The target was a DUF4377 domain-containing protein from Lutibacter.

Target sequence: MKALLTFFTIISLAFGKNDQEVFTMKAIFDGFEDDTYFFTDSEDETYYIQEVTAEVTKTYDLKDIKYNGKTFNVTYETQKRIDENNEPYEVFVITKLTLVE

Starting binder sequence: MEEILKKVRKYFDYEIEEGENYLWARAFRKGSSEEDGLVLNVYLQYIATEDGYKLPRPVEVKNQKGLSKEQKRVLREFYLFLVRKMKRIAEEAQ

Folding the sequences together gives this model.
Amino acid sequence: MKALLTFFTIISLAFGKNDQEVFTMKAIFDGFEDDTYFFTDSEDETYYIQEVTAEVTKTYDLKDIKYNGKTFNVTYETQKRIDENNEPYEVFVITKLTLVE
Amino acid sequence: MEEILKKVRKYFDYEIEEGENYLWARAFRKGSSEEDGLVLNVYLQYIATEDGYKLPRPVEVKNQKGLSKEQKRVLREFYLFLVRKMKRIAEEAQ
């Protein structure tokens, strides 16, 4: 079990990916709770995103309930991070949000 | 707390593995193989920060087409329960 998660981490690192994978989607914002942003896309797939950039926060305060149920064009990417034990890990980060009229 | 797990058990099979600095949890559709039934796979790792932990890696949300809104809400509640549990573990370790 722990080896499987270590395997995922090792695979990501051994893959040697220099480019961040960037994804875009049109999705309904389902709220913010406990440091997690929830989205549902047009295919009814759900997304649990833990981080947004400061630029996104300046544009949209997603903690404000008025955005719940609104549709956004969402850009997100993987970012490589190093923890305090010098071990690598990856996170998904929203880097751009555009409210759809 | 037990109330959240009872809700999850009503719709899904689940596993939670707790280690010293991590929580690994998976949820499955009932009556499905592990491959086809996996709907949530989350690994939360405690790494000391000002907030008490680092973000989970990886978080896999899949195979949710056909689930009712209630079932999706229950999975979200399960995830949030795990996040809160991990935060408490991290706070106690500081």
């Amino acid at each position: 079990m722990k080896a499987l998660l270590t395997f995922f981490t090792i695979i990501s690192l051994a893959f040697g990916k220099n480019d961040q994978e960037v994804f875009t989607m049109k999705a309904i914002f389902d709220g913010f709770e406990d440091d997690t942003y929830f989205f549902t896309d047009s295919e009814d797939e759900t997304y649990y995103i833990q981080e947004v950039t400061a630029e996104v926060t300046k544009t949209y305060d997603l903690k404000d309930i008025k955005y719940n149920g609104k549709t956004f064009n969402v850009t997100y990417e993987t970012q490589k991070r190093i923890d305090e034990n010098n071990e690598p890990y990856e996170v998904f980060v929203i880097t751009k949000l555009t409210l759809v009229e | 707390m037990e109330e959240i797990l009872k809700k999850v058990r009503k719709y899904f099979d689940y596993e939670i593995e707790e280690g010293e600095n991590y929580l690994w949890a998976r949820a499955f559709r009932k009556g499905s193989s592990e491959e086809d039934g996996l709907v949530l796979n989350v690994y939360l790792q405690y790494i000391a920060t000002e907030d008490g932990y680092k973000l989970p890696r990886p978080v896999e949300v899949k195979n949710q087409k056909g689930l009712s809104k209630e079932q999706k809400r229950v999975l979200r509640e399960f995830y949030l329960f795990l996040v809160r549990k991990m935060k408490r573990i991290a706070e106690e370790a500081q």

All structures and outcomes described here were predicted by computation, and none was measured at the bench.

## Design 1: L80I

L80I, in the binder's second helix, left predicted binding about the same. Leu80 had rested against the target's Glu33, Asp34 and Phe38. Isoleucine, which branches closer to the backbone, kept the acidic neighbours but lost Phe38, suggesting that this particular contact was dispensable. The starting binder remained the current lead.

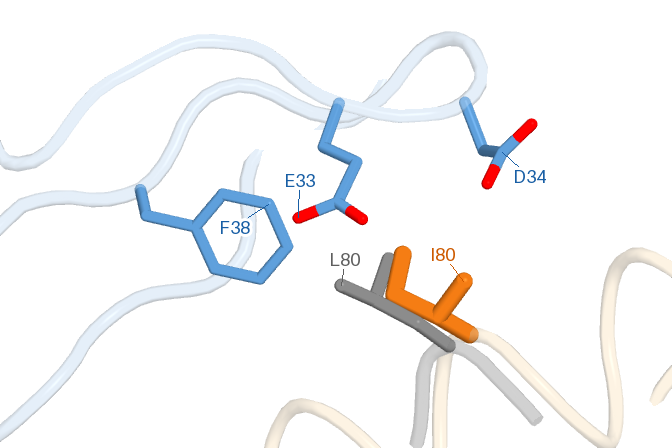
L80I is shown with the old side chain in gray, the new one in orange, and target residues Glu33, Asp34 and Phe38 in blue. Only one of the repeated predictions is pictured each time, with dashes for its possible hydrogen bonds; the text goes by what most predictions agree on, which may be fewer bonds.

## Design 2: I47Y

The third-strand replacement I47Y made no appreciable difference in silico and was not kept. Ile47 had touched the target's Asp83 and Glu84, whereas tyrosine met only Glu84. The larger aromatic side chain found no new partner on this acidic patch.

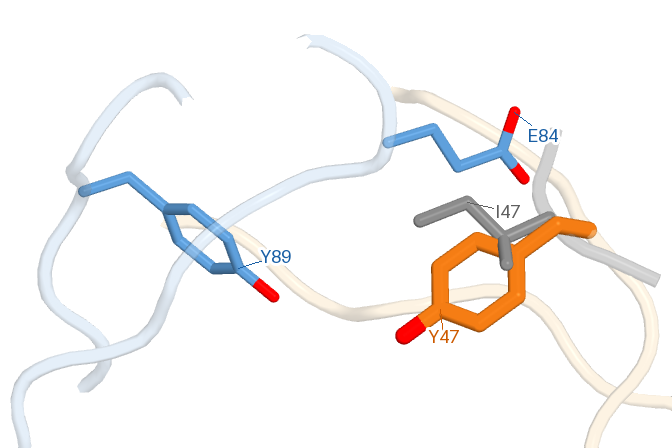
I47Y is shown with target residues Glu84 and Tyr89, the old binder overlaid on the new pose.

## Design 3: R57P

With R57P, in the fourth strand, predicted affinity held steady. Arg57 had only grazed the target's Tyr89 and Glu90, while the proline ring settled against Tyr89. Trading a loosely engaged charge for compact packing brought no evident advantage, and arginine stayed.

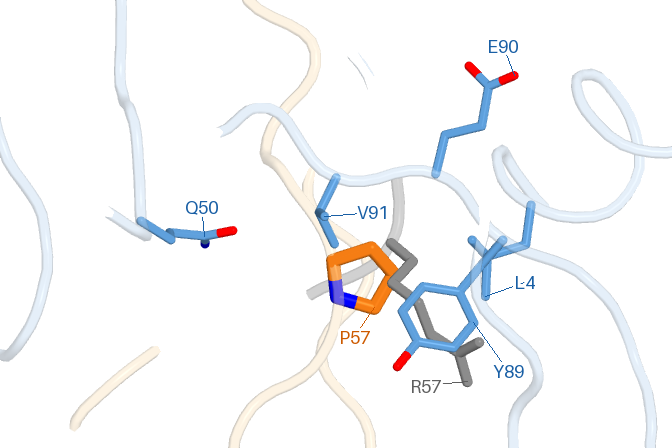
R57P is shown with target residues including Tyr89, Glu90 and Val91, the old binder overlaid on the new pose.

## Design 4: R57H/P58M

R57H/P58M performed on a par with the current lead in silico. On the binder's fourth strand, His57 leaned on the target's Gln50 in place of arginine's faint contact with Tyr89 and Glu90. Met58 lay against target Phe8 as proline had, one nonpolar side chain standing in for another. Neither replacement was carried forward.

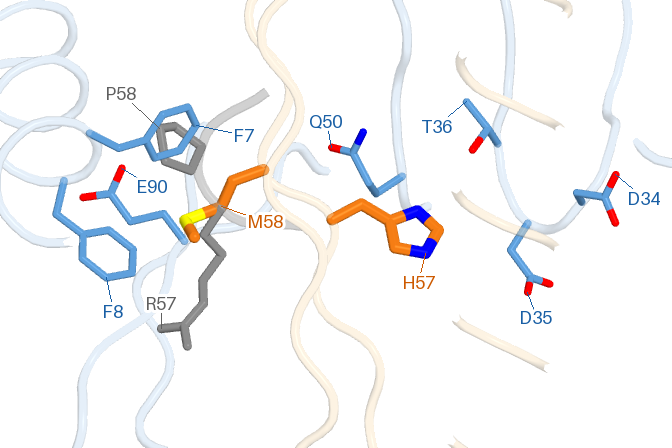
R57H/P58M is shown with target residues including Phe8, Gln50 and Glu90, the old binder overlaid on the new pose.

## Design 5: Y79A

Y79A, in the second helix, caused a large predicted loss and was discarded. Tyr79 had hydrogen-bonded to the target's Thr36 and Gln50 while nestling against Thr36, Phe38 and Tyr48. With alanine, the binder could no longer be placed reliably on the target. A methyl group offers neither a broad ring nor a hydroxyl, so the replacement probably removed an anchor suited to this partly aromatic, partly polar surface.

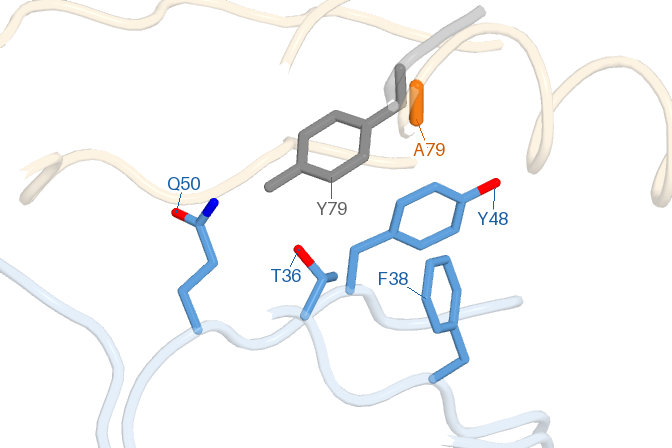
Y79A is shown with target residues Thr36, Phe38, Tyr48 and Gln50.

## Design 6: V83M

Predicted binding was essentially unchanged by V83M, also in the second helix. Val83 had scarcely reached the target's Asp34, and the longer methionine made fuller contact with it. Meanwhile the binder's Arg84 lost its salt bridge to target Glu33. The effects may have cancelled, and valine was retained.

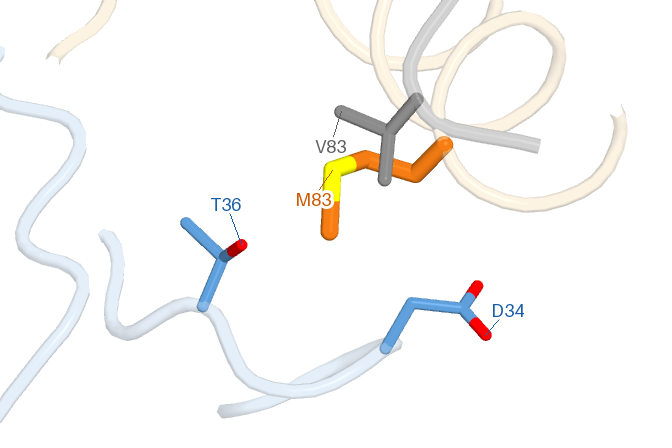
V83M is shown with target residues Asp34 and Thr36.

## Design 7: Q71S

Q71S was predicted to boost binding. Neither glutamine nor serine made lasting contact with the target from this second-helix position, so local contacts did not explain the gain. The binder did reposition, and its Gln64 gained a hydrogen bond to the backbone of target Thr46, suggesting an indirect effect. This design became the current lead.

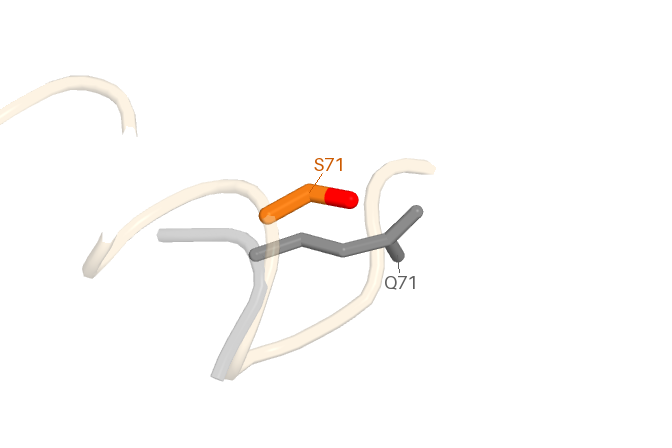
Q71S is shown with no target residue near enough to be drawn.

## Design 8: P56L

The modelled interface improved with P56L, in the fourth strand. Pro56 had only brushed the target's Tyr89 and Val91, whereas leucine pressed against Asp83 and Tyr89. Its longer nonpolar side chain probably covered the tyrosine ring better. As the binder moved, its Ile47 picked up contact with target Glu84, and its Arg57 lay against target Asp35 and hydrogen-bonded to that residue's backbone. P56L joined Q71S in the current lead.

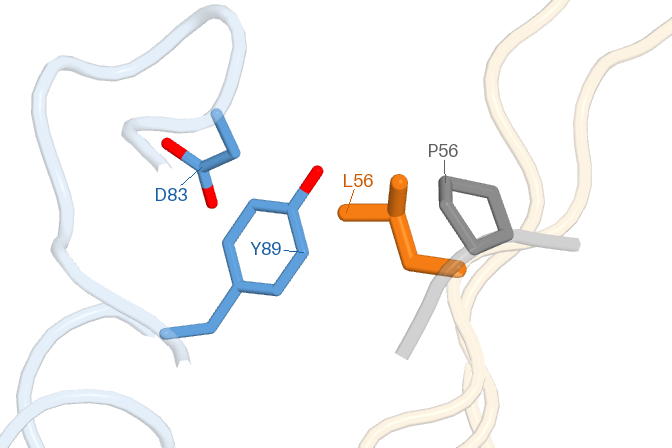
P56L is shown with target residues Asp83 and Tyr89, the old binder overlaid on the new pose.

## Design 9: E60Q/K65I

E60Q/K65I underperformed the current lead in silico and was dropped. In the fourth strand, Glu60 had skimmed the target's Phe8, Ile11 and Phe15, and neutral glutamine settled onto Ile11. Binder loop position 65 hardly met target Glu45 with either side chain.

The binder also shifted, bringing its Tyr22 against target Ala3 and its Trp24 against target Ala3 and Thr6. Its Ile47 left target Glu84, and its Pro58 left target Tyr89. That may have been a poor exchange, though neither replacement could be blamed separately.

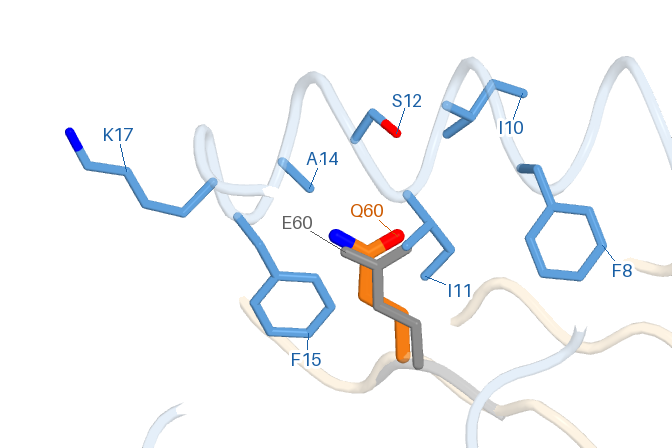
E60Q is shown with target residues including Phe8, Ile11 and Phe15.

## Design 10: L40I/Y79W

Predicted affinity decreased with L40I/Y79W. The local contacts looked unchanged: Ile40, in the third strand, still met the target's Tyr48, and Trp79 kept the hydrogen bond to target Thr36 and the packing against Thr36, Phe38 and Tyr48.

However, the binder sat differently. Its Arg57 lost hydrogen bonds to target Thr36 and the Gln50 backbone, and its Ile47 parted from target Glu84. The bulkier ring or the altered branching may have displaced these other contacts. Neither replacement was kept.

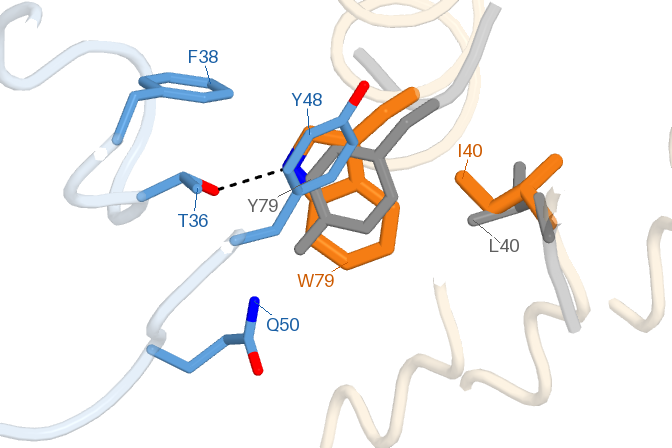
L40I/Y79W is shown with target residues Thr36, Phe38, Tyr48 and Gln50.

## Design 11: P58S/E60R

P58S/E60R, both in the fourth strand, produced a predicted gain. Pro58 had contacted the target's Phe8 and Tyr89. Serine kept Tyr89 and added a hydrogen bond to the backbone of target Glu90. Where Glu60 had made only glancing contacts, arginine formed a salt bridge with target Glu90 and lay against Phe92.

Serine can donate hydrogen bonds where proline cannot, and arginine complements an acidic neighbour, so either could have helped along this target strand. Their contributions were not separated, and both entered the current lead.

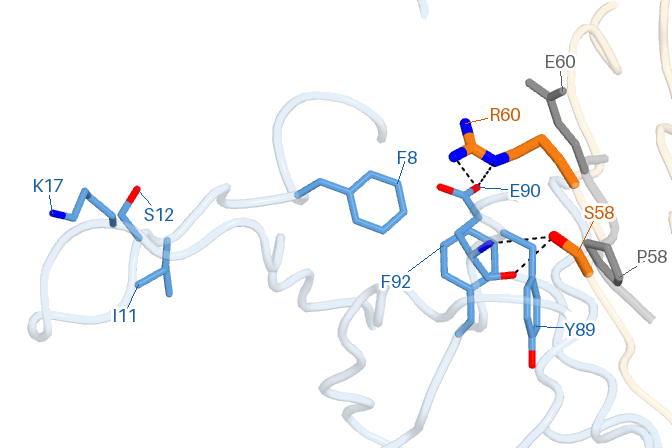
P58S/E60R is shown with target residues including Phe8, Tyr89, Glu90 and Phe92.

## Design 12: L40R/R60L

L40R/R60L was predicted to diminish binding and was set aside. Arg40 preserved leucine's contact with the target's Tyr48 and added a hydrogen bond to it. Leu60 gave up the salt bridge to target Glu90 and the contact with Phe92, merely grazing Phe8. Elsewhere, binder Val83 gained contact with target Asp34, while binder Val59 and Gln64 lost packing against target Gln50 and Glu45, respectively. The cost could have come from placing a charge at a nonpolar binder position, from removing Arg60, or from both.

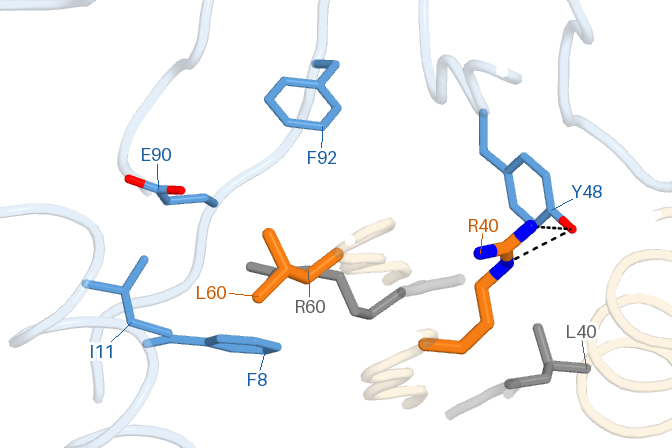
L40R/R60L is shown with target residues including Phe8, Tyr48, Glu90 and Phe92.

## Design 13: I47M/L56I

I47M/L56I brought neither a predicted gain nor a loss. Flexible Met47 reached the target's Asp83 as well as Glu84, and Ile56 kept leucine's contacts with target Asp83 and Tyr89. Binder Gln64 lost its hydrogen bond to target Glu45. Similar nonpolar side chains appeared to be tolerated here, and the current lead stood.

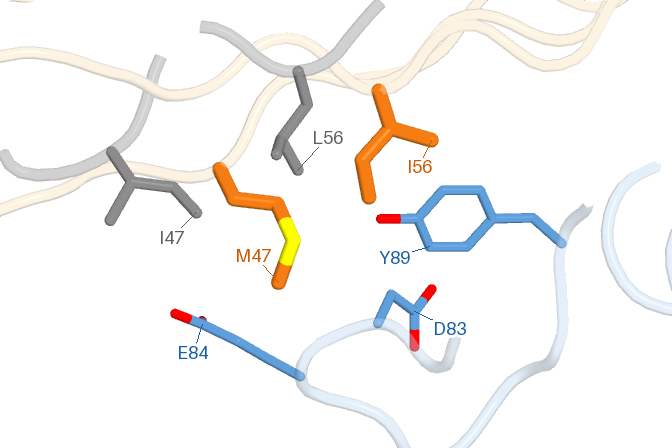
I47M/L56I is shown with target residues Asp83, Glu84 and Tyr89.

## Design 14: Q64H/K87D

The modelled interface deteriorated with Q64H/K87D. In the binder's loop, Gln64 had packed against and hydrogen-bonded to the target's Glu45 and Thr46. Histidine still engaged Thr46 and bonded to Glu45 through its own backbone, but lost the Glu45 packing and the bond to the Thr46 backbone. In the second helix, Lys87 had formed salt bridges with target Asp34 and Asp35, whereas aspartate found no stable partner.

Binder Leu80 also lost target Phe38. New backbone hydrogen bonds from binder Lys65 and Gly66 to target Glu45 and Asp44 did not compensate, nor did contact between binder Val61 and target Tyr47. A negative charge facing an acidic loop was a plausible cause, but K87D was not tested alone. Both replacements were dropped.

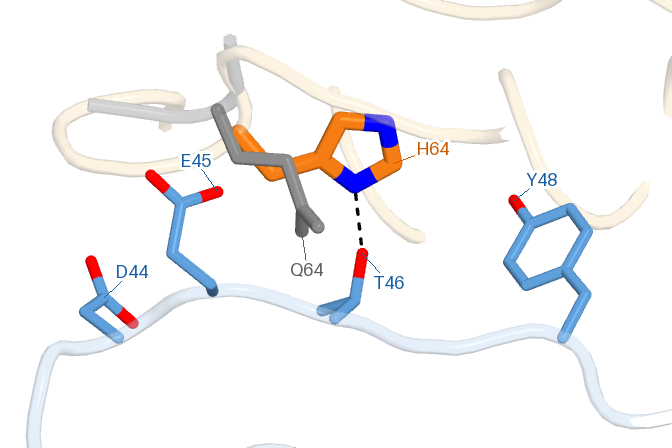
Q64H is shown with target residues Asp44, Glu45, Thr46 and Tyr48, the old binder overlaid on the new pose.

## Design 15: N21D

The loop replacement N21D left predicted affinity roughly where it was. Asn21 had been at the fringe of the target's Glu84, and aspartate put a like charge nearby. Any repulsion seemed to matter little, perhaps because the contact was peripheral. Asparagine stayed.

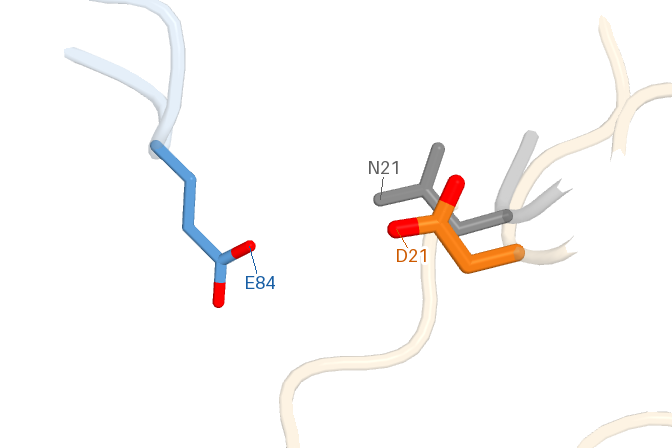
N21D is shown with target residue Glu84.

## Design 16: Y46W/R60M

Y46W/R60M roughly matched the current lead in silico and was not adopted. Binder position 46, in the third strand, had no persistent target contact with either ring. Met60 had none either, giving up arginine's salt bridge to target Glu90 and its contact with Phe92. This suggested that Arg60 was not essential, and cautioned against attributing the outcomes of designs 11 and 12 to that position alone.

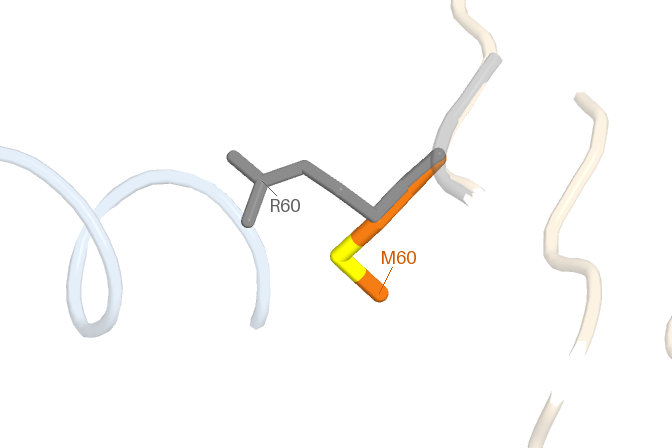
R60M is shown with the old binder overlaid on the new pose and no target residue near enough to be drawn.

## Design 17: I47L/K65R

With I47L/K65R, the modelled interface was about as good as before. Leu47 met the target's Glu84 as isoleucine had, and Arg65, like lysine, only just reached target Glu45. Both replacements preserved the side chain's character. A new contact between binder Asn41 and target Phe7 brought no evident benefit, and the current lead was retained.

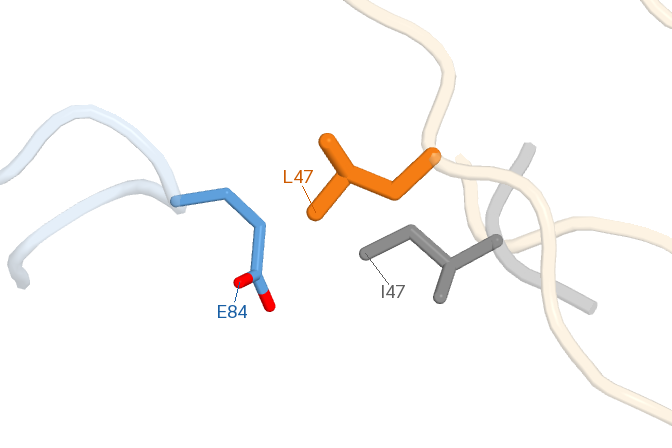
I47L is shown with target residue Glu84.

## Design 18: Q45R

Q45R, in the third strand, had little effect on predicted binding and was not kept. Gln45 had rested on the target's Asp83 and hydrogen-bonded to the Glu84 backbone. Arginine made only marginal contact with target Asp83, Glu84 and Asn85, forming no salt bridge despite its complementary charge. The contacts did not explain why this cost so little.

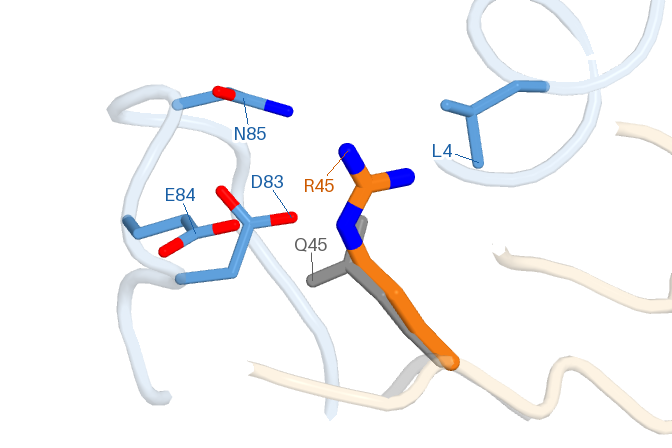
Q45R is shown with target residues including Asp83, Glu84 and Asn85, the old binder overlaid on the new pose.

## The final design and what the predictions favored

The best binder was design 11, which carried P56L/P58S/E60R/Q71S. It far outperformed the starting binder in silico, and its interface was predicted with confidence.

Final sequence: MEEILKKVRKYFDYEIEEGENYLWARAFRKGSSEEDGLVLNVYLQYIATEDGYKLLRSVRVKNQKGLSKESKRVLREFYLFLVRKMKRIAEEAQ

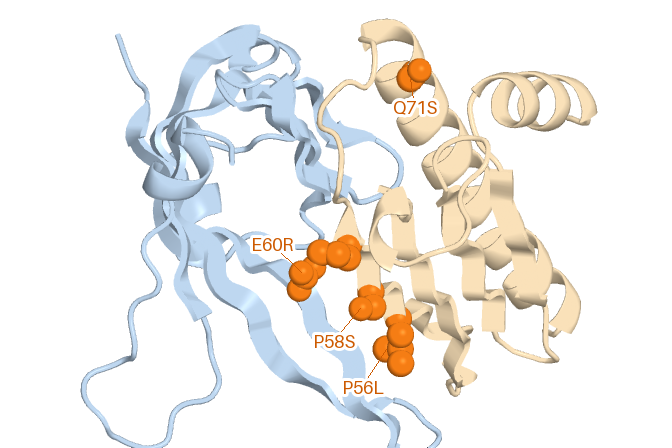
The final complex is shown with the target in pale blue, the binder in pale orange, and the side chains that differ from the start as orange spheres.

The predictions favored tyrosine at binder position 79, set against the target's Thr36, Phe38 and Tyr48, with the binder's nonpolar Leu40, Val59 and Val61 also meeting Tyr48. Beside this core, the target's acidic Glu33, Asp34 and Asp35 were matched by positive side chains at binder positions 76, 84 and 87. The binder's polar Gln64 supplied hydrogen bonds to target Glu45 and Thr46. Among these binder positions, only 79 was tested alone.

Along the target strand from Tyr89 to Phe92, the predictions favored leucine or a similar aliphatic residue at binder position 56, and Ser58 together with Arg60, although the arginine appeared replaceable. Serine at binder position 71 helped without steady target contact, while position 47 accepted several hydrophobic side chains.

The clearest thing to avoid was cutting binder Tyr79 down to alanine. With less certainty, because these replacements came in pairs, the predictions also argued against enlarging that ring, replacing the binder's Leu40 or Gln64, combining E60Q with K65I, or putting an acid at position 87 opposite the target's Asp34 and Asp35.